Researcher: The target is eL38, a protein of the eukaryotic large ribosomal subunit. The site spans two helical stretches and the loop and strand following the second.

The target sequence is: MPKQITEIKDFLVLARRKDAKIVKIKKNSLNVKFKVRCSRYLFTLVVNDKDKAEKLKQSLPPGIQVIELK

The starting binder, a nanobody, is: QVQLVESGGGLVQAGDSLRLSCAASGLTLSSFNVGWFRQAPGREREFVASITLLDFIYYGTDSVKGRFAISRDNAKNTMYLQMNSLKPEDTAVYYCAALTTIGGRMIVDYWGQGTQVTVSS

Predicted starting complex, target first:
């Protein structure tokens, strides 16, 4: 079930969970979307600032699998 | 030229605290993820702690979490590792590092020279 979250810190808390295996990243023309599945929910963070999105990529938990989509 | 210089290591007793410092020159620490690694004799270098560009903090093991605290002072271009409740198994050379994270993997761009921490029982 999709859920949109608005704060970077909340996304990173979710990404640190033991059941978070993969973060998917999609660059769109106007934003960057970060997705993580925890349990039965798919959480999406939309980042409008491309520089902030790049810093978030660098702040993902070590060891999590990251897939960048076209 | 880029230099990362650790200080604050030494010989201490089990249960003691130490604060390691890592001063940077030739780079701006706030532009990097930064971290601490350690290497005990005969072992591979292991991840201890990191702080990211967004100030999020990660620790390498649960035994370090709660005893060690990483921080940085961007105004002084310096990062720190506060090490409390030290144990003999914490004995190692401690290295600071400037990092890039790619695909969830940490890549060390610059290593410090290392500082020895020895914890006697």
């Amino acid at each position: 079930m999709p859920k949109q979250i608005t704060e970077i810190k909340d996304f990173l808390v979710l990404a640190r969970r033991k059941d978070a295996k993969i973060v998917k990243i999609k660059k769109n023309s106007l934003n960057v979307k970060f997705k993580v599945r925890c349990s039965r929910y798919l959480f999406t963070l939309v980042v409008n600032d491309k520089d902030k999105a790049e810093k978030l990529k660098q702040s993902l938990p070590p060891g999590i699998q990251v897939i960048e989509l076209k | 030229q880029v230099q990362l210089v650790e200080s604050g290591g030494g010989l201490v007793q089990a249960g003691d605290s130490l604060r390691l410092s890592c001063a940077a020159s030739g780079l701006t620490l706030s532009s990097f993820n930064v971290g601490w690694f350690r290497q005990a004799p005969g072992r591979e270098r292991e991840f201890v702690a990191s702080i990211t560009l967004l100030d999020f903090i990660y620790y390498g093991t649960d035994s370090v979490k709660g005893r060690f605290a990483i921080s940085r002072d961007n105004a002084k271009n310096t990062m720190y590792l506060q090490m409390n409740s030290l144990k003999p198994e914490d004995t190692a050379v401690y290295y600071c590092a400037a990092l890039t994270t790619i695909g969830g993997r940490m890549i060390v761009d610059y290593w410090g020279q290392g500082t020895q921490v020895t914890v006697s029982s």

How do they meet?

Modeller: All structures and outcomes here are predictions, with no experiment behind them. Numbering runs sequentially along each chain, without an antibody scheme.

In the binder's CDR2, Thr52 hydrogen-bonds to target Ser59, while Leu53 and Leu54 lie against the same helix. Binder Phe56 meets target Lys9 and Leu12, and the backbone of binder Ile57 bonds to target Arg16. Binder Tyr58 rests against target Arg16, Leu60, Pro61 and Pro62. Asn33 in CDR1 and Thr101 in CDR3 hold target Gln58, while binder Gly104 and Met106 meet target Gly63 and Pro62, respectively. Each trial mutates the incumbent, the best design so far.

Researcher: Would Asn33Asp, Leu53Val and Tyr58Phe tighten or loosen the grip on the target?

Modeller: Loosen it greatly, by prediction, leaving no reliable pose. Phenylalanine lacks the hydroxyl that bonds to the backbone of target Ser59, aspartate puts a charge near the backbone of target Gln58, and valine has less reach toward target Lys55. Any of these could contribute.

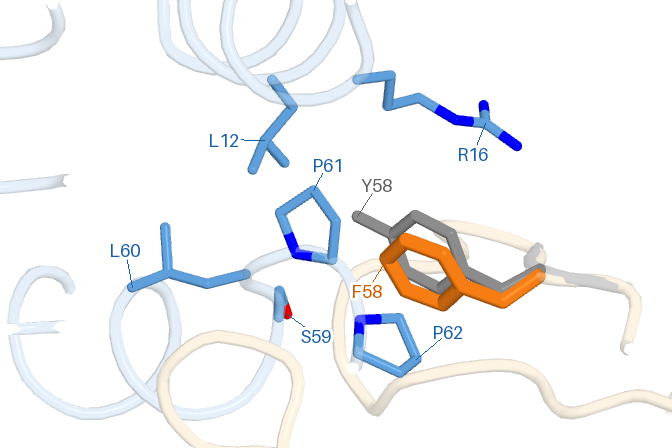
Tyr58Phe laid onto the earlier pose near target Arg16, Ser59 and Pro61, with the old side chain gray, the new one orange and target residues blue. The close-ups each come from a single predicted structure, whose polar contacts are dashed; the discussion ignores those that don't recur across predictions.

Researcher: Does Ile57Asp with Tyr58Met weaken binding?

Modeller: Yes, predicted binding falls sharply, and the binder's placement becomes uncertain. Methionine probably cannot replace the broad ring lying against target Leu60 through Pro62. Aspartate might seem suited to target Arg16, but the existing bond uses the binder's backbone and needs no charge.

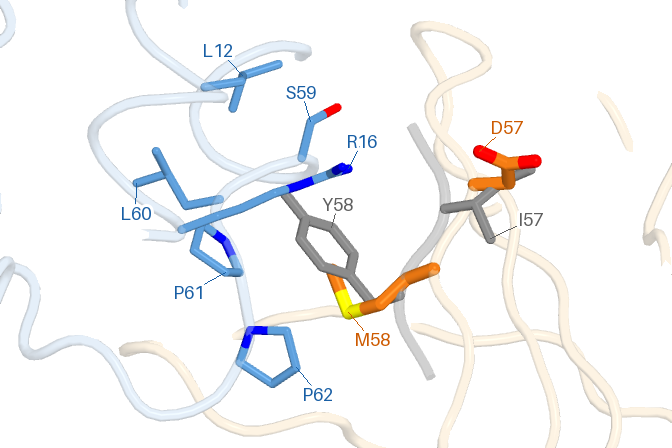
Tyr58Met and Ile57Asp near target Arg16 and Ser59 through Pro62.

Researcher: After Thr101Leu, does binding go down?

Modeller: No, it is predicted to go up, and this becomes the incumbent. Leucine keeps threonine's backbone bond and packing with target Gln58 and also reaches target Pro62. Covering that nonpolar ring plausibly explains the gain, even though binder Leu54 loses contact with target Leu56.

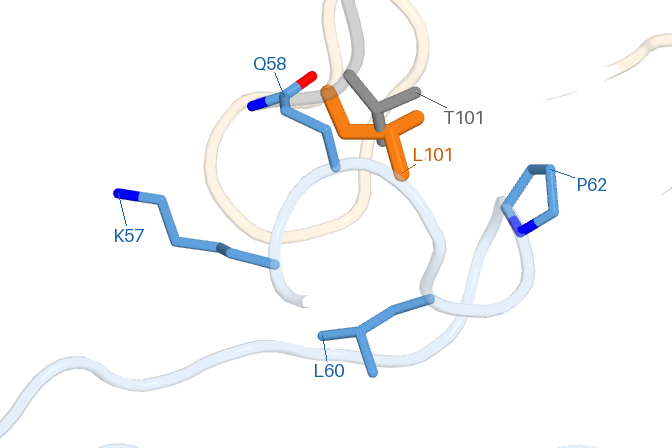
Thr101Leu beside target Gln58, Leu60 and Pro62.

Researcher: Can you tell me whether Thr52Ile with Ile57Pro improves or worsens binding?

Modeller: It worsens predicted binding severely, and no dependable arrangement emerges. Isoleucine has no hydroxyl for target Ser59, and proline may bend the backbone that bonds to target Arg16. The trial cannot separate these effects.

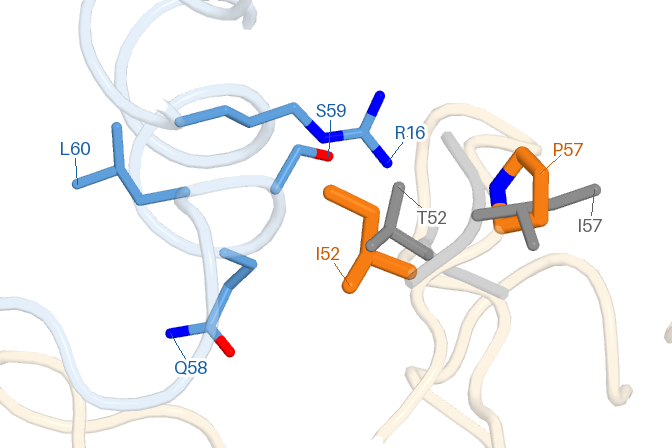
Thr52Ile and Ile57Pro laid onto the earlier pose, near target Arg16 and Ser59.

Researcher: I need a binder at least as good as the incumbent. Does the Asn33Ser, Leu53Ser and Gly104Val variant clear that bar?

Modeller: No, it is predicted to fall far short, with no trustworthy pose. The serines may be too small to reach target Gln58 as their predecessors do. Valine restricts the backbone more than glycine and could disturb its bond to target Gly63.

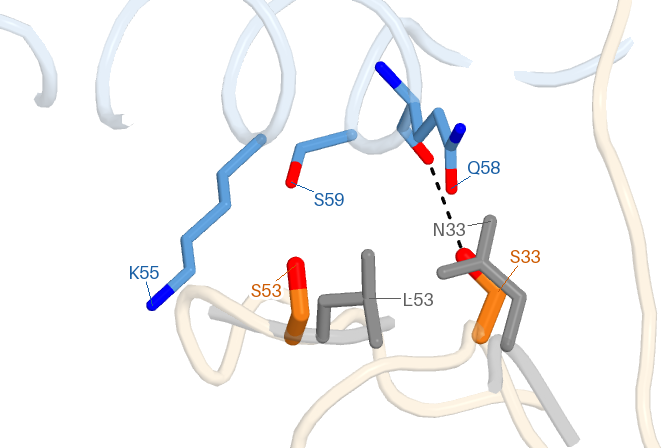
Leu53Ser and Asn33Ser near target Lys55, Gln58 and Ser59.

Researcher: Would Phe56Tyr with Thr100Arg be preferred over the incumbent for engaging the target?

Modeller: Yes, it is expected to bind better, and both mutations carry forward. In the incumbent, binder Phe56 touches target Ile8 and Leu12, whereas tyrosine keeps only Leu12. Arginine, like threonine, merely grazes target Gln58. These contacts do not explain the gain, and neither mutation can take the credit alone.

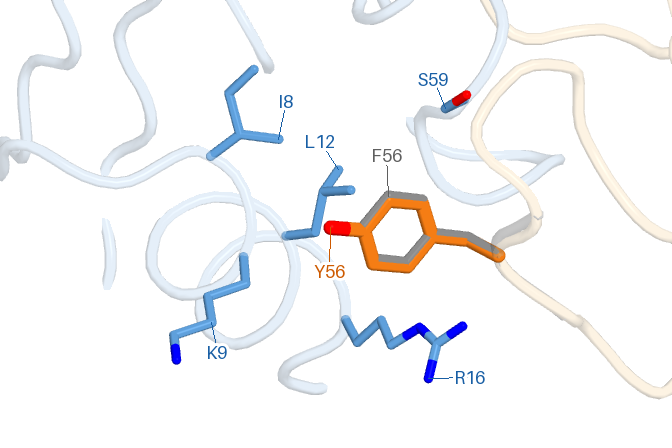
Phe56Tyr beside target Ile8, Lys9 and Leu12.

Researcher: Would Leu101Pro tighten or loosen the grip?

Modeller: Loosen it considerably, in the prediction. Proline still touches target Gln58 but loses the backbone bond to it, along with leucine's contacts with target Leu60 and Pro62. The incumbent's backbone bond from binder Gly103 to target Val66 also disappears. Proline's missing amide hydrogen and rigid ring probably upset this stretch of CDR3.

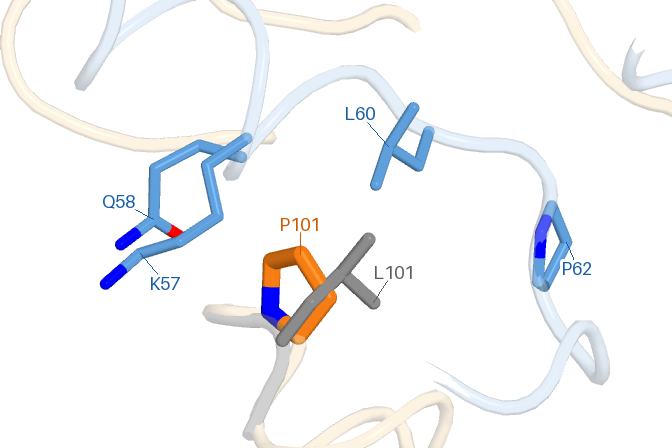
Leu101Pro beside target Gln58, Leu60 and Pro62.

Researcher: Do Asn33Gln, Gly103Trp and Gly104Ser weaken binding?

Modeller: Yes, modelled binding is far weaker, and the pose is unresolved. The glycines bond to the backbones of target Val66 and Gly63, a close approach that side chains may obstruct. Glutamine's extra length could also misplace the amide that bonds to target Gln58.

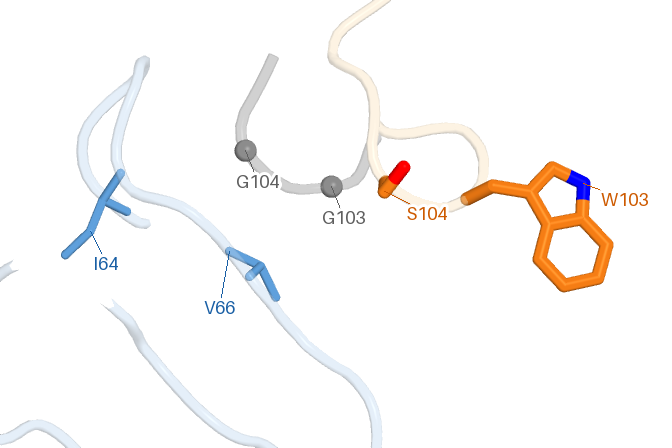
Gly104Ser and Gly103Trp laid onto the earlier pose, near target Ile64 and Val66.

Researcher: After Leu53Asp and Gly103Arg, does binding drop?

Modeller: Yes, it is predicted to drop. Aspartate gives up leucine's packing against target Gln58 and only brushes Lys55 and Ser59. Arginine loses the backbone bond to target Val66 and scarcely reaches Glu68, while binder Leu54 leaves target Ser59. Both new charges have opposite charges nearby, yet neither appears to pair firmly.

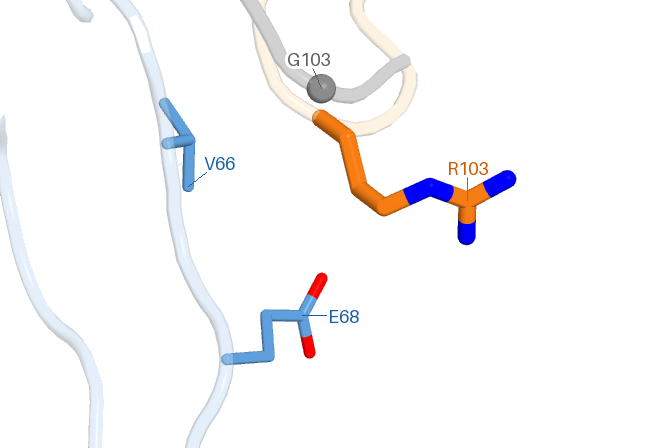
Gly103Arg near target Val66 and Glu68.

Researcher: Do Asn33Ser, Thr52Ser and Tyr58Leu improve or worsen binding?

Modeller: They worsen computed binding greatly, with no clear placement. Both serines can still hydrogen-bond, but may fit target Gln58 and Ser59 less well. Leucine removes both the ring that lies against the target loop and the hydroxyl that bonds to target Ser59.

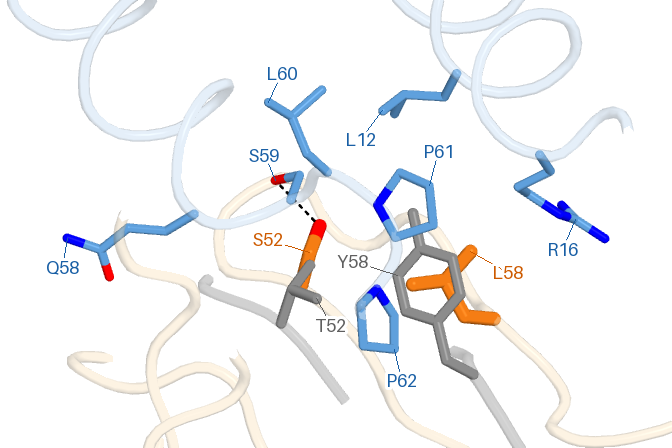
Tyr58Leu and Thr52Ser near target Arg16 and Gln58 through Pro62.

Researcher: Is the Phe32Tyr, Leu53Ile and Leu99Ile variant at least as good as the incumbent?

Modeller: Yes, it surpasses it in predicted binding and takes its place. Binder residue 53 shifts from target Gln58 to Lys55, whose long hydrocarbon stem can suit isoleucine, and binder Tyr56 gains contact with target Lys9. Binder positions 32 and 99 make no lasting contact before or after, though they might shape the loops. Which mutation helps remains open.

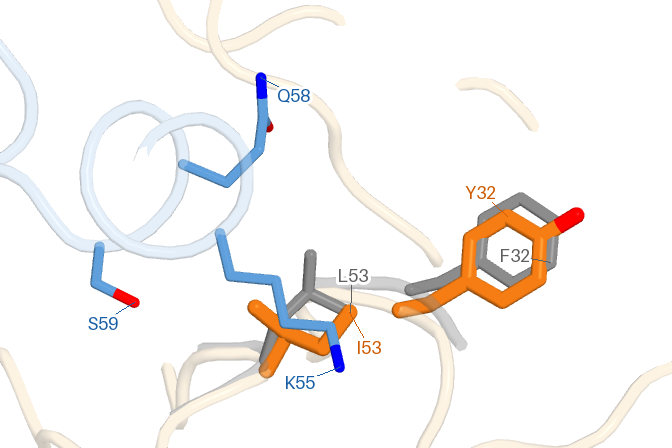
Leu53Ile and Phe32Tyr, with target Lys55, Gln58 and Ser59.

Researcher: Would Tyr58Met with Leu101Gln be preferred over the incumbent?

Modeller: No, the incumbent is expected to bind far better, and the variant has no convincing pose. Both original side chains lie against target Pro62, so a flexible methionine and a polar glutamine may leave that patch poorly covered.

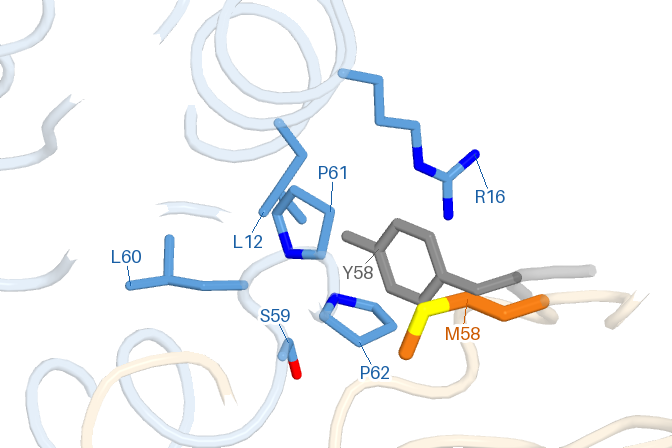
Tyr58Met near target Arg16, Pro61 and Pro62.

Researcher: Would Thr52Val, Leu54Ala and Gly103Asn tighten or loosen the grip?

Modeller: Loosen it markedly, as modelled. Valine touches target Ser59 but cannot hydrogen-bond to it. Alanine trades leucine's contacts with target Lys55, Leu56 and Ser59 for Ile8. Asparagine, like glycine in this incumbent, only skims the target around Val66.

The binder seems to shift: its Ile53 reaches target Ile8 and Leu56, and its Asn33 bonds to target Ser59 but stops packing against Gln58. Binder Tyr56 leaves target Ile8, and binder Ile57 loses its bond to target Arg16. New contacts need not mean a better fit.

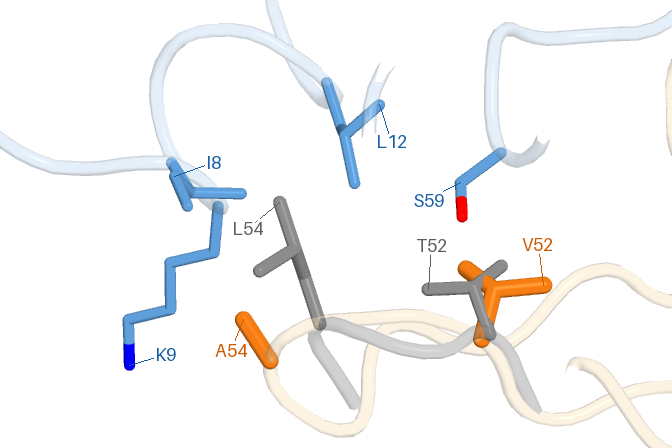
Leu54Ala and Thr52Val near target Ile8, Leu12 and Ser59, with the old binder laid onto the new pose.

Researcher: Do Leu54Glu, Arg100Tyr and Gly104Tyr weaken binding?

Modeller: Yes, drastically in the prediction, which settles on no pose. Glutamate puts a charge where leucine meets target Leu56, and tyrosine at binder position 104 may crowd the backbone bond to target Gly63. Binder Arg100 hardly meets target Gln58, so its replacement is harder to judge.

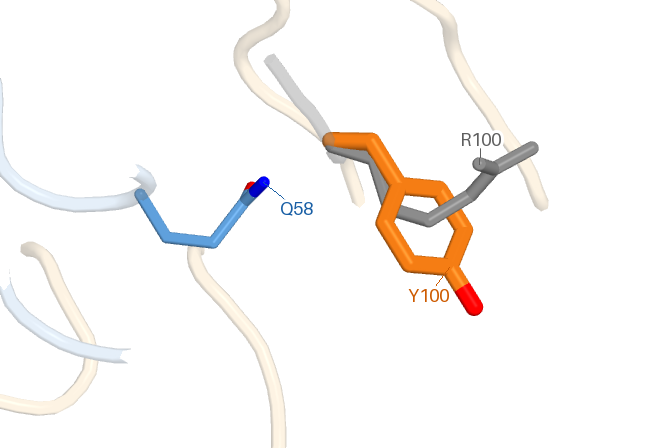
Arg100Tyr laid onto the earlier pose, near target Gln58.

Researcher: After Ile53Pro and Gly103His, does binding go down?

Modeller: Yes, computed binding goes down. Proline keeps target Lys55 and adds Gln58, and the backbone of binder Leu54 gains a bond to target Ser59. However, binder Asn33 and Tyr56 lose their packing against target Gln58 and Ile8, respectively. Histidine, like glycine, only brushes the target strand. The losses may outweigh the gains.

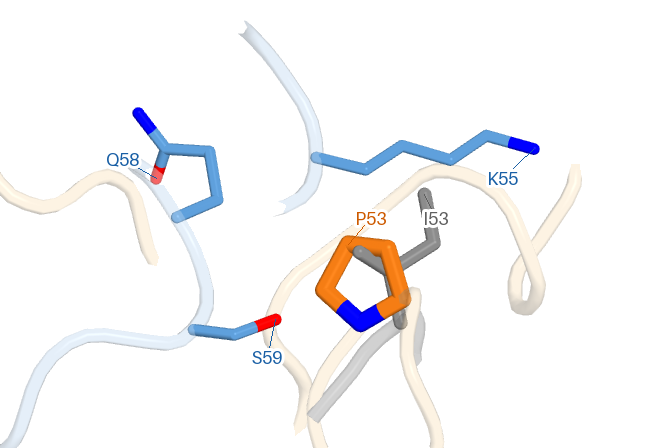
Ile53Pro beside target Lys55, Gln58 and Ser59.

Researcher: Can you tell me whether Ser31Lys improves or worsens binding?

Modeller: Neither; the prediction looks neutral, so the incumbent stays. Neither side chain keeps in contact with the target, which probably explains why the added length and charge are tolerated.

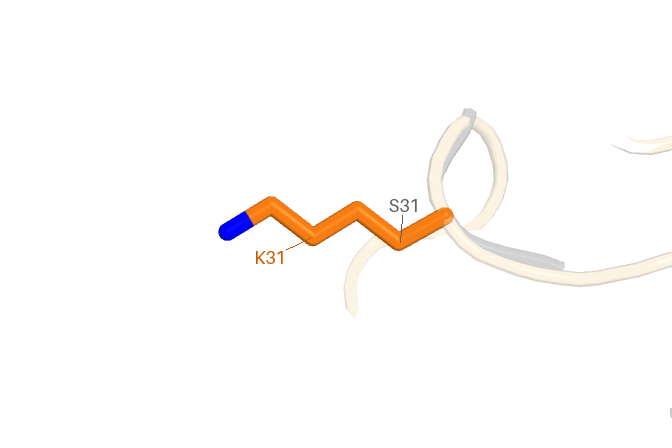
Ser31Lys, with no target residue close enough to draw.

Researcher: I need to match the incumbent at least. Do Leu54Tyr, Tyr56Asn and Leu101Ile manage that?

Modeller: No, predicted binding falls far below it, without a credible pose. Tyrosine may be too bulky for leucine's place against target Lys55, Leu56 and Ser59. Asparagine removes the ring covering target Ile8, Lys9 and Leu12, and isoleucine's different branching could alter the fit at target Pro62.

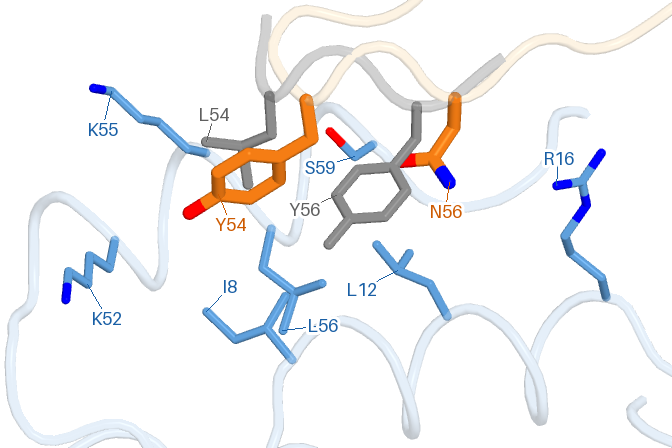
Leu54Tyr and Tyr56Asn near target Ile8, Leu12, Lys55 and Leu56.

Researcher: Would the Ile57Asp, Tyr58Val and Leu101Gln variant be preferred for engaging the target?

Modeller: No, the incumbent is predicted to bind much better. The variant cannot be placed reliably, but all three mutations remove nonpolar surface, and the latter two probably uncover the target loop around Pro62.

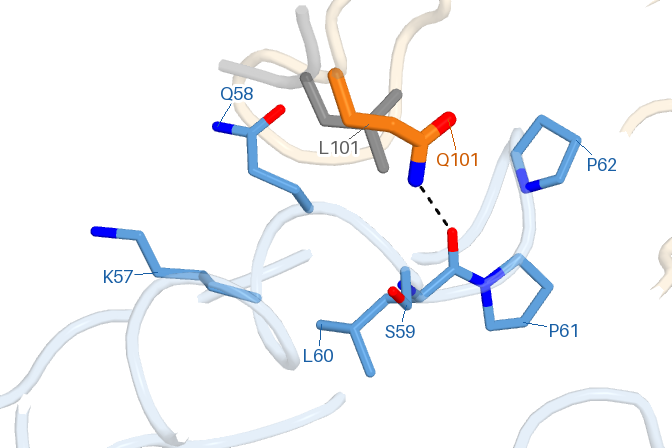
Leu101Gln near target Lys57 through Pro62.

Researcher: Would Leu29Ile with Ile102Val tighten or loosen the grip?

Modeller: Neither, likely. Predicted binding is about the same, and the incumbent stays. These are conservative changes at positions with no persistent target contact before or after.

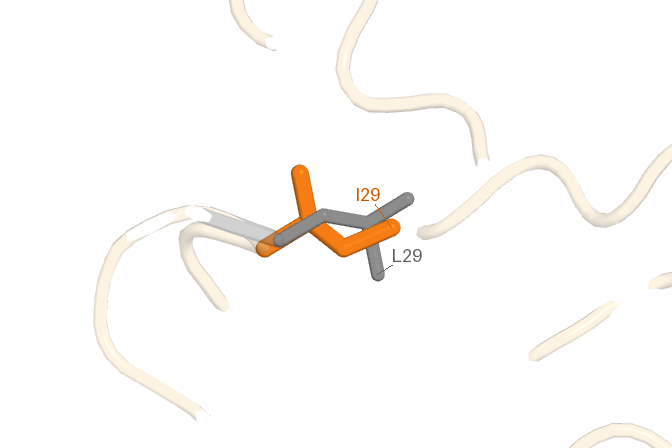
Leu29Ile, with no target residue near enough to show.

Researcher: Which design is best overall?

Modeller: The one carrying Phe32Tyr, Leu53Ile, Phe56Tyr, Leu99Ile, Thr100Arg and Thr101Leu. It is predicted to bind far better than the start, with moderate confidence in its interface.

Its sequence is: QVQLVESGGGLVQAGDSLRLSCAASGLTLSSYNVGWFRQAPGREREFVASITILDYIYYGTDSVKGRFAISRDNAKNTMYLQMNSLKPEDTAVYYCAAIRLIGGRMIVDYWGQGTQVTVSS

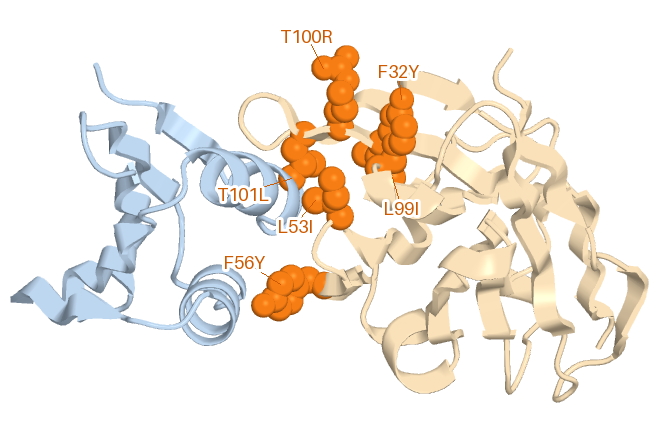
The final complex, with the target pale blue, the binder pale orange and side chains that differ from the start as orange spheres.

Researcher: What does this target want from a binder?

Modeller: The predictions favor nonpolar cover for target Pro62, supplied by binder Tyr58, Leu101 and Met106. Leu101 has the clearest support, because single mutations show leucine beating both threonine and proline. Tyr58 offers a ring plus a hydroxyl for the backbone of target Ser59. Every variant replacing it fares far worse, although each carries other mutations.

Along the target helices, they favor aliphatic side chains at binder positions 53 and 54 and an aromatic ring at 56. They also favor keeping the binder's Asn33 amide, Thr52 hydroxyl and Ile57 backbone bonded to target Gln58, Ser59 and Arg16, respectively. Glycines at binder positions 103 and 104 seem to let CDR3 approach the target backbone. These preferences come from combined mutations, so they are less certain.

The changes to avoid appear to be proline in the contacting loops, side chains on those glycines, and small or charged replacements for the nonpolar contacts, even with an opposite charge nearby. Binder positions 29, 31 and 102 tolerate the changes tried but offer no predicted gain.